# Fitting a nanobody to a CesT family chaperone

A surface that mixes hydrophobic side chains, carboxylates and exposed backbone poses a chemical problem: a binder must cover the nonpolar atoms without stranding polar groups away from water. Here that surface belonged to a CesT family type III secretion system chaperone from Shewanella sp.

Target: MSDSFSGTRSGSFTGTRPLHQQTVSAWISSIGQDRGLPLNLGEDGHCSLQCGDELQCIIEVPADDETQAVFLYIPLLSLPENDAAQLALTKAALELNMFGLETGGSQISLDNRTQHLVLSFAAQVEMLDEELFRQILGDFLDMGVSLHAKFLELSEQSLPSQHIKPATNSIIV

Starting nanobody: EVQLVESGGGLVQAGGSLRLSCVASGIDLDGYIMAWYRQPPGNERDWVATIYNKNLKYADSVKGRFTVSRDNAKNTLYLQMNSLEPEDTATYYCWDRFSDIWGQGTLVTVSS

The two are predicted to dock like this:
């Protein structure tokens, strides 16, 4: 049973990549060499980068030939359960999507599966070269760090001050 | 609202030159990824060039003949087209990656 599956999957993914995956893989490897990091595009078309102290950027290059796109995304933070904080964060994200994102293609979205606000970017690989990709990636990473800090601060400010413990003090009496 | 308006197209003899303009409103072109595309009659749109900050890329079919430039004071993107060939006949569009908005296009016809 288990032996019948390996050949088909291995042959499809290990032999040849579409040109756009090969291209982005080369860019990622070049960036890794400059930084002393073993960066590569995995067989699944993904690469993860450390972004600031707490974030990861995911580079995704699907094998799908129709779009031939590269995607970048950074999960910025998990939405808090508090309704007021959720409203403040989602409102701020919508406002930023209108005017506040400078990379000219970045968007903040809600990943409903993980309940995260996610910074994302997409472009067709054919319109990029390594220098454009490096500039876009660098700007995207910087934006992710900045937005993460902004949303954490807004989340803390939007929680009602935790109910002042006068109820605890009142009960003691 | 974001708007992109192309102009400068027309009829030109092979070997001639044209300069296209794309005037943007609702965004500042500086800091945005912009591109030129073209759609030959009866065909799909083809990518022509990309600009982001100081970085430029051109399609092989136009490299050395076309030059992209930007005037931030006028919020305008330009496409200088030299040594035009009949194969360059198309409607030319500027495109903004952020809004995924296309202009209405400007027709360039290159006669042999």
């Amino acid at each position: 049973m288990s032996d019948s599956f390996s050949g088909t999957r291995s042959g499809s993914f290990t032999g040849t990549r579409p040109l756009h995956q090969q291209t982005v893989s080369a860019w990622i490897s070049s960036i890794g060499q400059d930084r002393g990091l073993p960066l590569n595009l995995g067989e699944d078309g993904h690469c993860s980068l450390q972004c600031g102290d707490e974030l990861q950027c995911i580079i995704e290059v699907p094998a799908d030939d129709e779009t031939q796109a590269v995607f970048l995304y950074i999960p910025l933070l998990s939405l808090p359960e508090n309704d007021a904080a959720q409203l403040a964060l989602t409102k701020a994200a919508l406002e930023l999507n209108m005017f506040g994102l400078e990379t000219g293609g970045s968007q903040i979205s809600l990943d409903n599966r993980t309940q995260h606000l996610v910074l994302s970017f997409a472009a067709q690989v054919e319109m990029l070269d390594e220098e454009l990709f490096r500039q876009i990636l660098g700007d995207f990473l910087d934006m992710g760090v900045s937005l993460h800090a902004k949303f954490l601060e807004l989340s803390e400010q939007s929680l009602p001050s935790q109910h002042i413990k006068p109820a605890t003090n009142s009960i003691i009496v | 609202e974001v708007q992109l308006v192309e102009s400068g197209g027309g009829l030109v003899q092979a070997g001639g030159s044209l300069r296209l303009s794309c005037v943007a409103s609702g965004i500042d072109l500086d800091g945005y990824i912009m591109a030129w595309y073209r759609q030959p009659p009866g065909n799909e749109r083809d990518w022509v060039a990309t600009i982001y900050n100081k970085n430029l890329k051109y399609a092989d079919s136009v490299k050395g003949r076309f030059t992209v430039s930007r005037d931030n004071a006028k919020n305008t993107l330009y496409l200088q087209m030299n040594s035009l060939e009949p194969e360059d006949t198309a409607t030319y569009y500027c495109w903004d990656r952020f809004s995924d908005i296309w202009g209405q296009g400007t027709l360039v016809t290159v006669s042999s």

All structures and binding outcomes here were computed, and none was measured. Numbering is sequential along each chain rather than by an antibody scheme. Every mutation was in the nanobody, and each mutant was compared with its parent, the best design so far.

## Tyr32Phe and Tyr52Trp

Tyr32 in CDR1 rested on target Gly104, while Tyr52 in CDR2 lay against target Gln135 and Ile136 and hydrogen-bonded to Asp139. Against the parent, the mutant was predicted to be far worse. No reliable pose emerged, though losing the Tyr52 hydroxyl may have contributed.

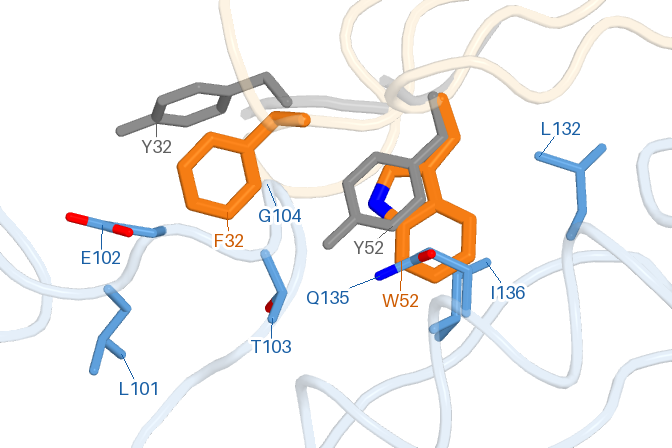
Tyr32Phe and Tyr52Trp near target Gly104, Gln135 and Ile136, with old side chains gray, new ones orange and target residues blue. Only one of the repeated predictions is pictured each time, with dashes for its possible hydrogen bonds; the text goes by what most predictions agree on, which may be fewer bonds.

## Tyr52Phe, Asn55Met and Arg97Leu

Tyr52 bonded to target Asp139, Asn55 touched target Leu132, and Arg97 in CDR3 hydrogen-bonded to the target's Ala122 backbone. The predicted outcome was a large loss. The complex was uncertain, but neither phenylalanine nor leucine offers a side-chain hydrogen bond.

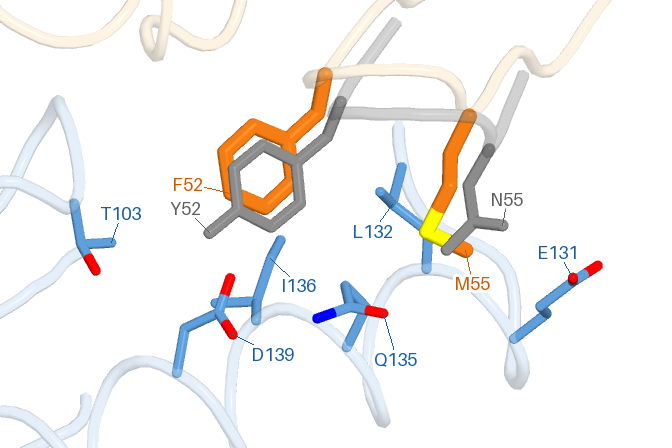
Tyr52Phe and Asn55Met near target Leu132 and Asp139.

## Thr50Glu and Tyr52Gly

Thr50 in CDR2 hydrogen-bonded to the target's Met127 backbone, and Tyr52 covered target Ile136. The mutant was expected to bind far less strongly than the parent. It could not be placed reliably, perhaps because it lost a ring and brought a carboxylate toward an acidic surface.

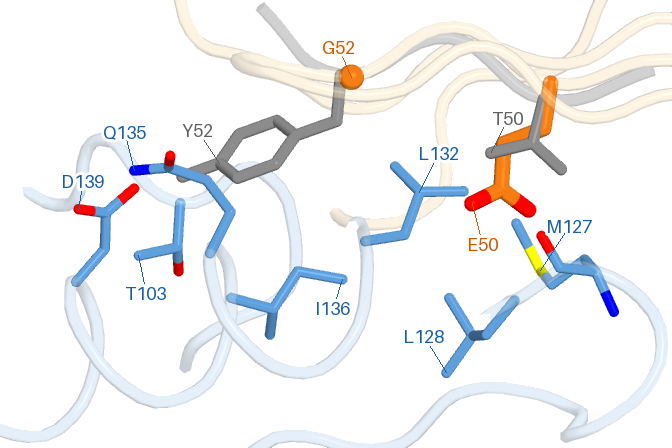
Thr50Glu and Tyr52Gly near target Met127, Leu132 and Ile136.

## Tyr32Ile, Tyr52His and Phe98Val

Tyr32 and CDR3's Phe98 lay on the target loop at Gly104, while Tyr52 met the target helix at Gln135. Prediction marked this as probably a much worse binder. Its geometry was unresolved, although branched side chains may cover flat glycine backbone less well than rings.

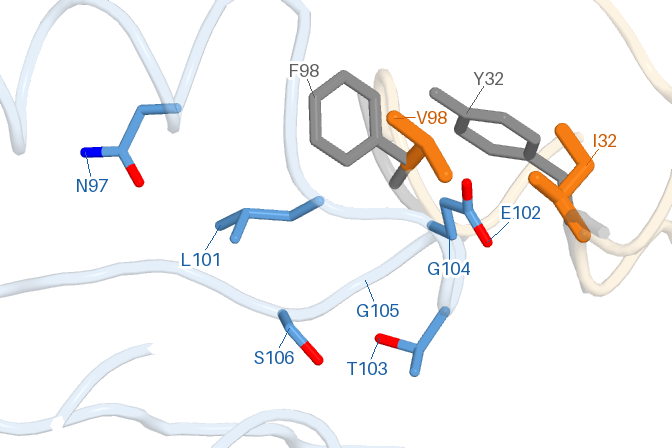
Tyr32Ile and Phe98Val near target Gly104 and Gly105.

## Tyr32Ile and Ile33Pro

Tyr32 touched target Gly104, and Ile33 sat against target Phe121 and Ile136. Applied to the parent, the pair strongly disfavored predicted binding. No dependable complex resulted, possibly because proline distorted CDR1.

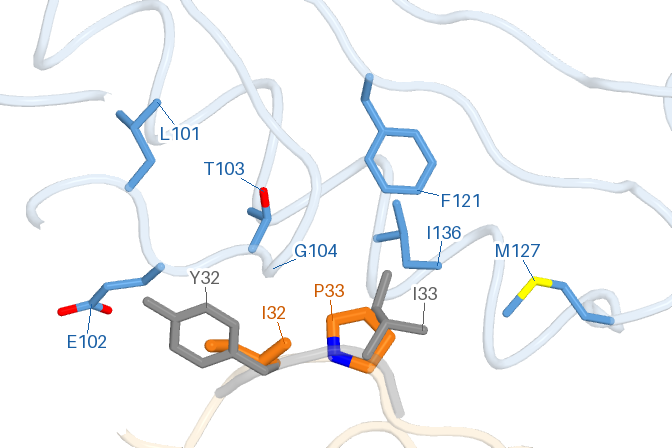
Tyr32Ile and Ile33Pro near target Gly104, Phe121 and Ile136.

## Leu56Arg and Lys57Glu

In CDR2, Leu56 grazed target Asp129 and Leu132, while Lys57 hydrogen-bonded to the backbone of target Glu126 and Leu128. The mutations appeared highly detrimental to computed binding. The pose was undetermined, but glutamate would plausibly repel the carbonyls and acids that suited lysine.

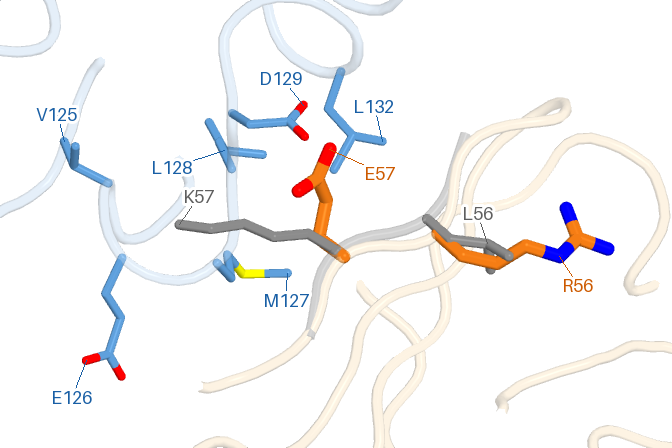
Leu56Arg and Lys57Glu near target Glu126, Leu128 and Asp129.

## Tyr32Arg and Asn53Arg

Tyr32 rested on target Gly104, and Asn53 in CDR2 scarcely reached target Gln135 and Asp139. Against the parent, the mutant was predicted to be better, and it became the new parent. Arg32 hydrogen-bonded to the target's Phe99 backbone, while Arg53 lay along target Gln135 and formed a salt bridge with Asp139. Long cationic side chains apparently reached new partners, although their separate contributions were unknown.

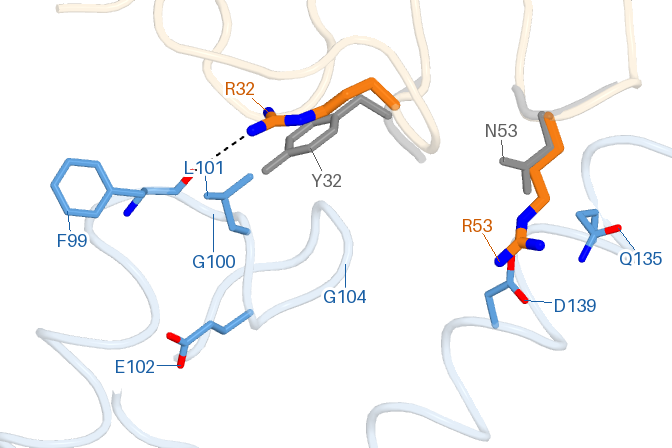
Tyr32Arg and Asn53Arg near target Phe99, Gln135 and Asp139.

## Arg53Gly

Arg53 paired with target Asp139. With the new parent as the comparison, the predicted outcome for glycine was a large loss. No credible pose remained, suggesting that the salt bridge mattered, though added loop flexibility could also have hurt.

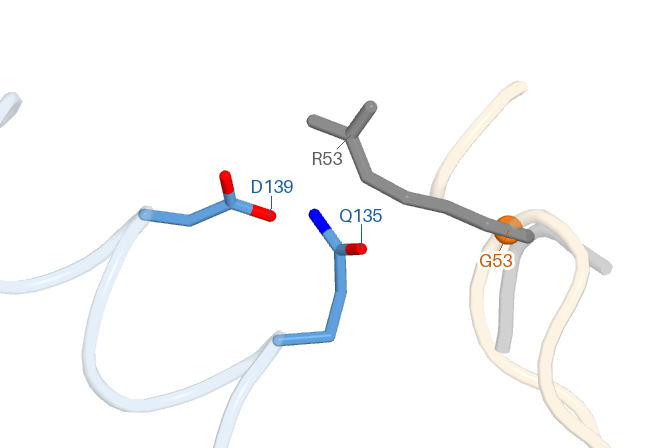
Arg53Gly near target Gln135 and Asp139.

## Leu56Asp, Lys57Arg and Phe98Leu

Leu56 and Lys57 bordered target Asp129, while Phe98 now covered target Phe99, Gly100, Gly105 and Ser106. The mutant was modelled as binding far less strongly than the parent. Without a trustworthy structure, charge repulsion at binder position 56 could not be distinguished from poor fit at 57 or 98.

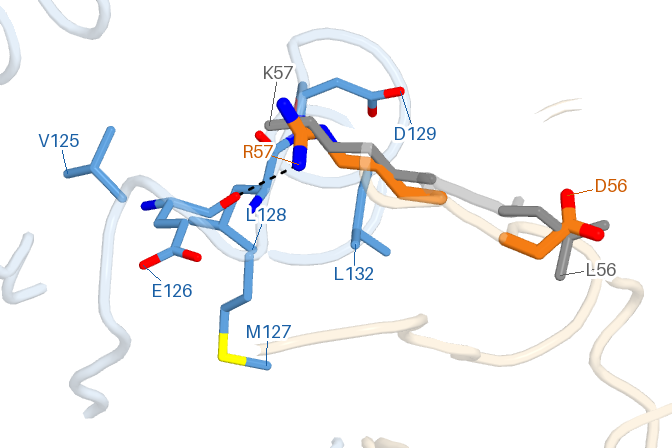
Leu56Asp and Lys57Arg near target Glu126 and Asp129.

## Ala35Gly, Tyr52Arg and Phe98Tyr

Ala35 in CDR1 brushed target Met127, Tyr52 bonded to target Asp139, and Phe98 covered the target's glycine-rich loop. By prediction, this was probably a far poorer binder. Its placement was uncertain, so contacts offered no explanation.

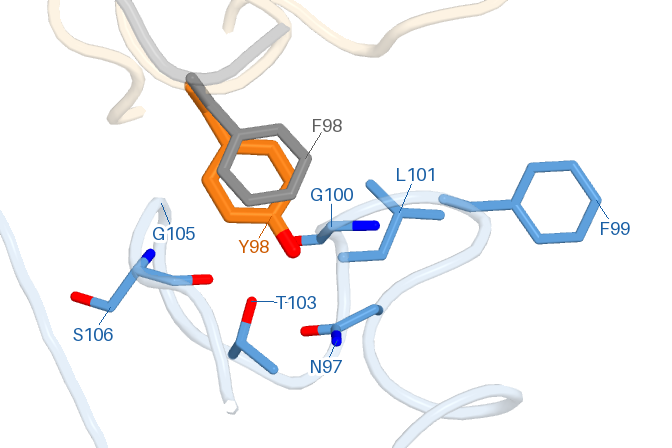
Phe98Tyr near target Phe99, Gly100 and Gly105.

## Arg97Tyr

Arg97 lay against target Phe121 and Ala122, hydrogen-bonding to the latter's backbone. Introduced into the parent, tyrosine strongly disfavored modelled binding. Tyr97 kept a bond to that backbone and touched target Gly105, Ala122 and Ala123. These contacts did not explain the loss, though a rigid ring may have fitted awkwardly beside the strand.

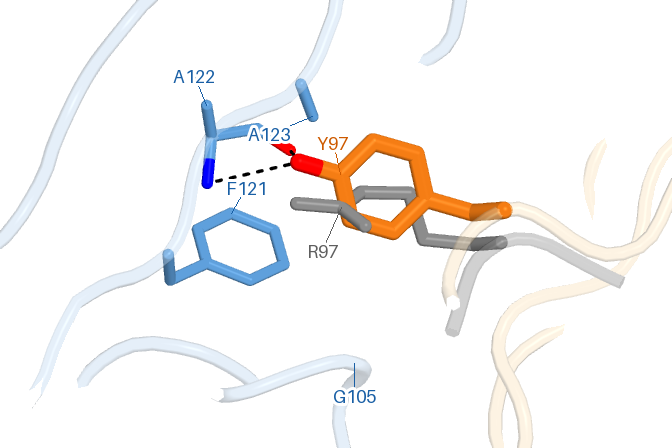
Arg97Tyr near target Gly105, Ala122 and Ala123.

## Arg97Phe and Phe98Leu

Arg97 bonded to target Ala122, and Phe98 spanned the target's glycine-rich loop. The pair appeared very harmful to predicted binding. Phe97 touched target Gly105, Phe121, Ala122, Ala123 and Met127 but made no hydrogen bond, while Leu98 reached only target Gly104 and Gly105. The added nonpolar contact apparently could not repay what was lost.

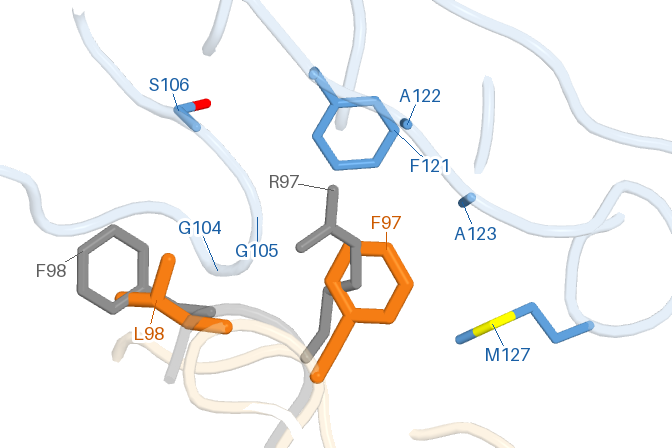
Arg97Phe and Phe98Leu near target Gly105, Ala122 and Met127.

## Leu56Arg and Lys57Tyr

Leu56 lay at the interface's edge, while Lys57 engaged the backbone of target Glu126 and Leu128. Relative to the parent, the mutant was computed to be far worse. It found no convincing pose, plausibly because tyrosine could not replace lysine's ammonium group.

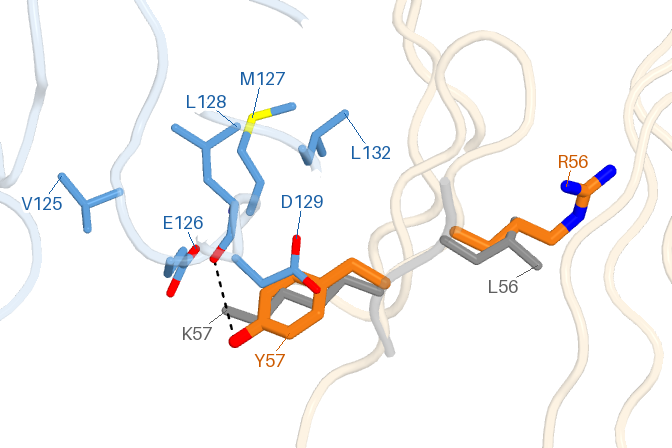
Leu56Arg and Lys57Tyr near target Glu126, Leu128 and Asp129.

## Ala35Val, Thr50Arg and Asn55Lys

Ala35 skimmed target Met127, Thr50 bonded to that residue's backbone, and Asn55 touched target Leu132. The predicted outcome was a heavy loss against the parent. The arrangement was unresolved, but three larger side chains may have crowded the interface.

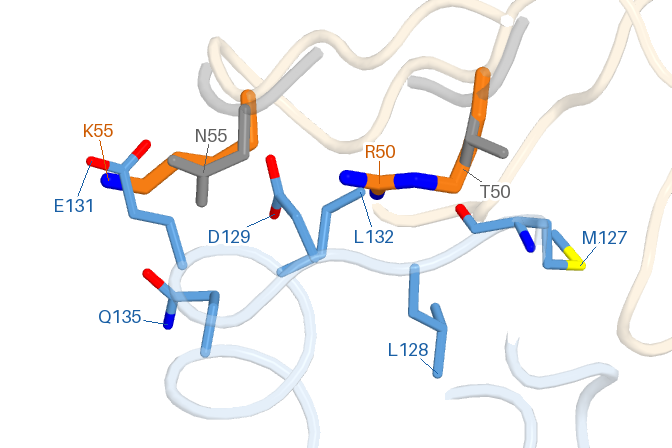
Thr50Arg and Asn55Lys near target Met127 and Leu132.

## Lys57Gly

Besides its hydrogen bonds, Lys57 leaned on target Leu128 and Asp129. The mutant was predicted to bind less strongly than the parent. Gly57 only grazed target Asp129 and Leu132, while binder Thr50 and Phe98 lost their packing on target Met127 and Ser106, respectively. Lysine therefore seemed to help seat the wider interface.

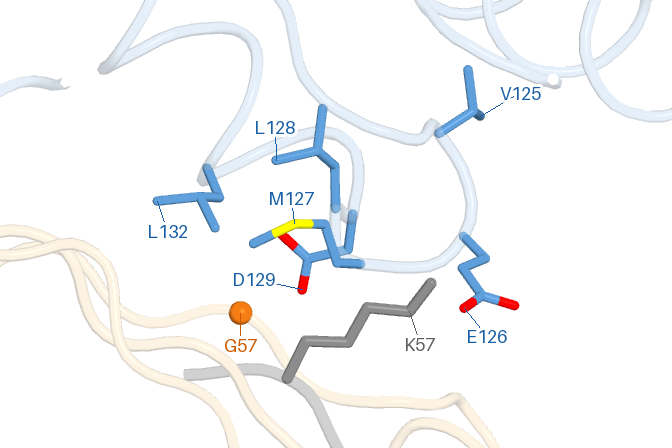
Lys57Gly near target Glu126, Leu128 and Asp129.

## Arg97Asn

Arg97 contacted target Phe121 and bonded to the Ala122 backbone. Prediction marked the mutant as probably a far better binder, and it became the parent. Asn97 retained the hydrogen bond without arginine's packing. No added contact explained the gain, but a compact polar residue may fit this strand with less strain than arginine or an aromatic ring.

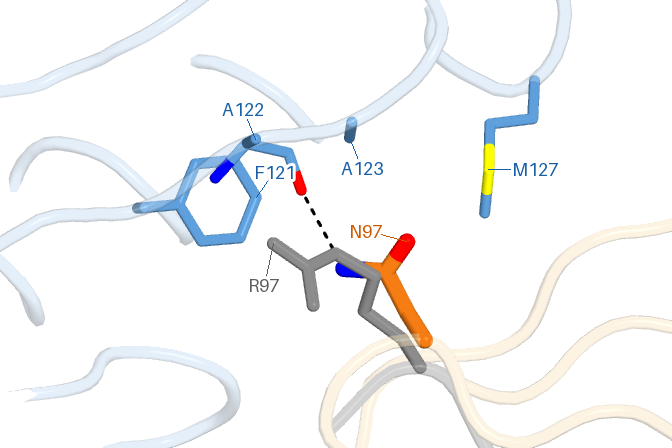
Arg97Asn near target Phe121 and Ala122.

## Ile33Leu, Asn55Leu and Leu56Thr

Ile33 touched target Phe121 and Ile136, Asn55 met target Leu132, and Leu56 brushed target Asp129 and Leu132. Applied to the parent, the mutations favored predicted binding, and all three were carried forward. Leu33 contacted target Met127, Leu128 and Ile136, Leu55 lay across target Glu131, Leu132 and Gln135, and Thr56 remained peripheral. Broader hydrophobic coverage was a likely reason, although no single mutation could be credited.

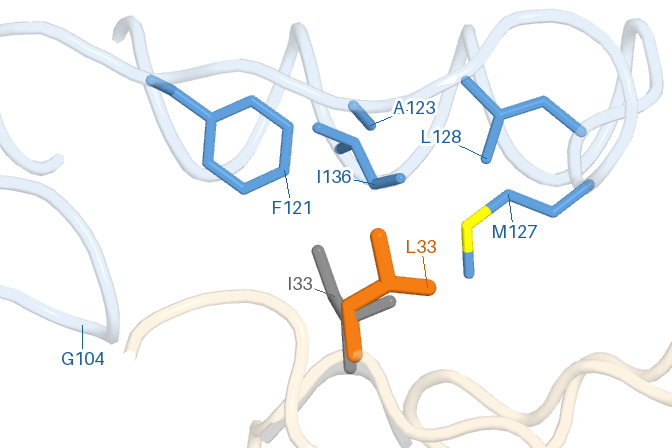
Ile33Leu near target Met127, Leu128 and Ile136.

## Arg53Asn, Leu55Ser and Asn97Arg

Arg53 paired with target Asp139, Leu55 covered target Leu132, and binder Asn97 bonded to target Ala122. The combination appeared severely detrimental to computed binding. Asn53 lost the salt bridge, Ser55 touched target Leu132 and hydrogen-bonded to Gln135, and Arg97 kept the backbone bond. Binder Leu33 also lost target Ile136, and binder Phe98 lost target Ser106 and Gln107. Reversing two earlier mutations probably contributed, and the parent was retained.

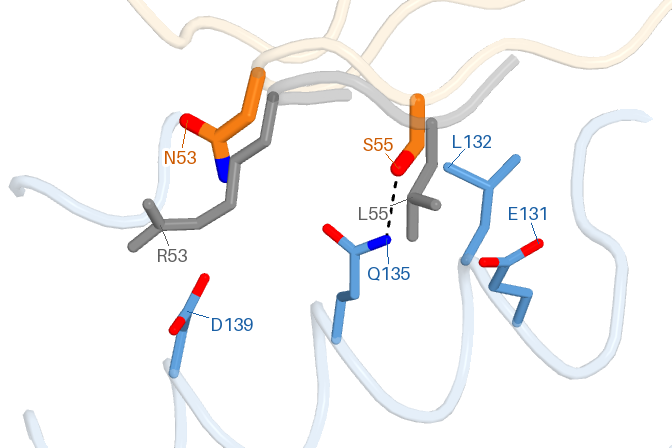
Arg53Asn and Leu55Ser near target Leu132, Gln135 and Asp139.

## The resulting design

The best design carried Tyr32Arg, Ile33Leu, Asn53Arg, Asn55Leu, Leu56Thr and Arg97Asn. Its interface was modelled with confidence, and it was predicted to bind far better than the starting nanobody.

Final nanobody: EVQLVESGGGLVQAGGSLRLSCVASGIDLDGRLMAWYRQPPGNERDWVATIYRKLTKYADSVKGRFTVSRDNAKNTLYLQMNSLEPEDTATYYCWDNFSDIWGQGTLVTVSS

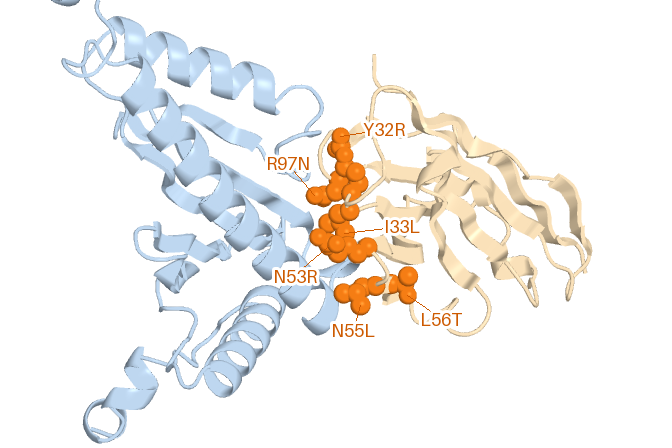
The final complex, with the target pale blue, the binder pale orange and mutated side chains as orange spheres.

## What this target wants

The predictions favored a hydrophobic center, with binder Leu33, Trp47 and Trp95 around target Met127 and binder Leu55 over target Leu132, although the tryptophans were never varied. Binder Phe98 supplied a flat ring for the target's glycine-rich loop.

Around that center, they favored polar groups with definite partners. Binder Tyr52 and Arg53 engaged target Asp139, while binder Arg32, Thr50, Lys57 and Asn97 hydrogen-bonded to target backbone. Single mutations gave the clearest support to arginine at 53, lysine at 57 and a small amide at 97.

The predictions argued against bulky residues at binder position 97 and glycine at 53 or 57. Replacing Tyr52 or Phe98, or adding acids to CDR2, also looked best avoided, although those changes were only tested alongside others.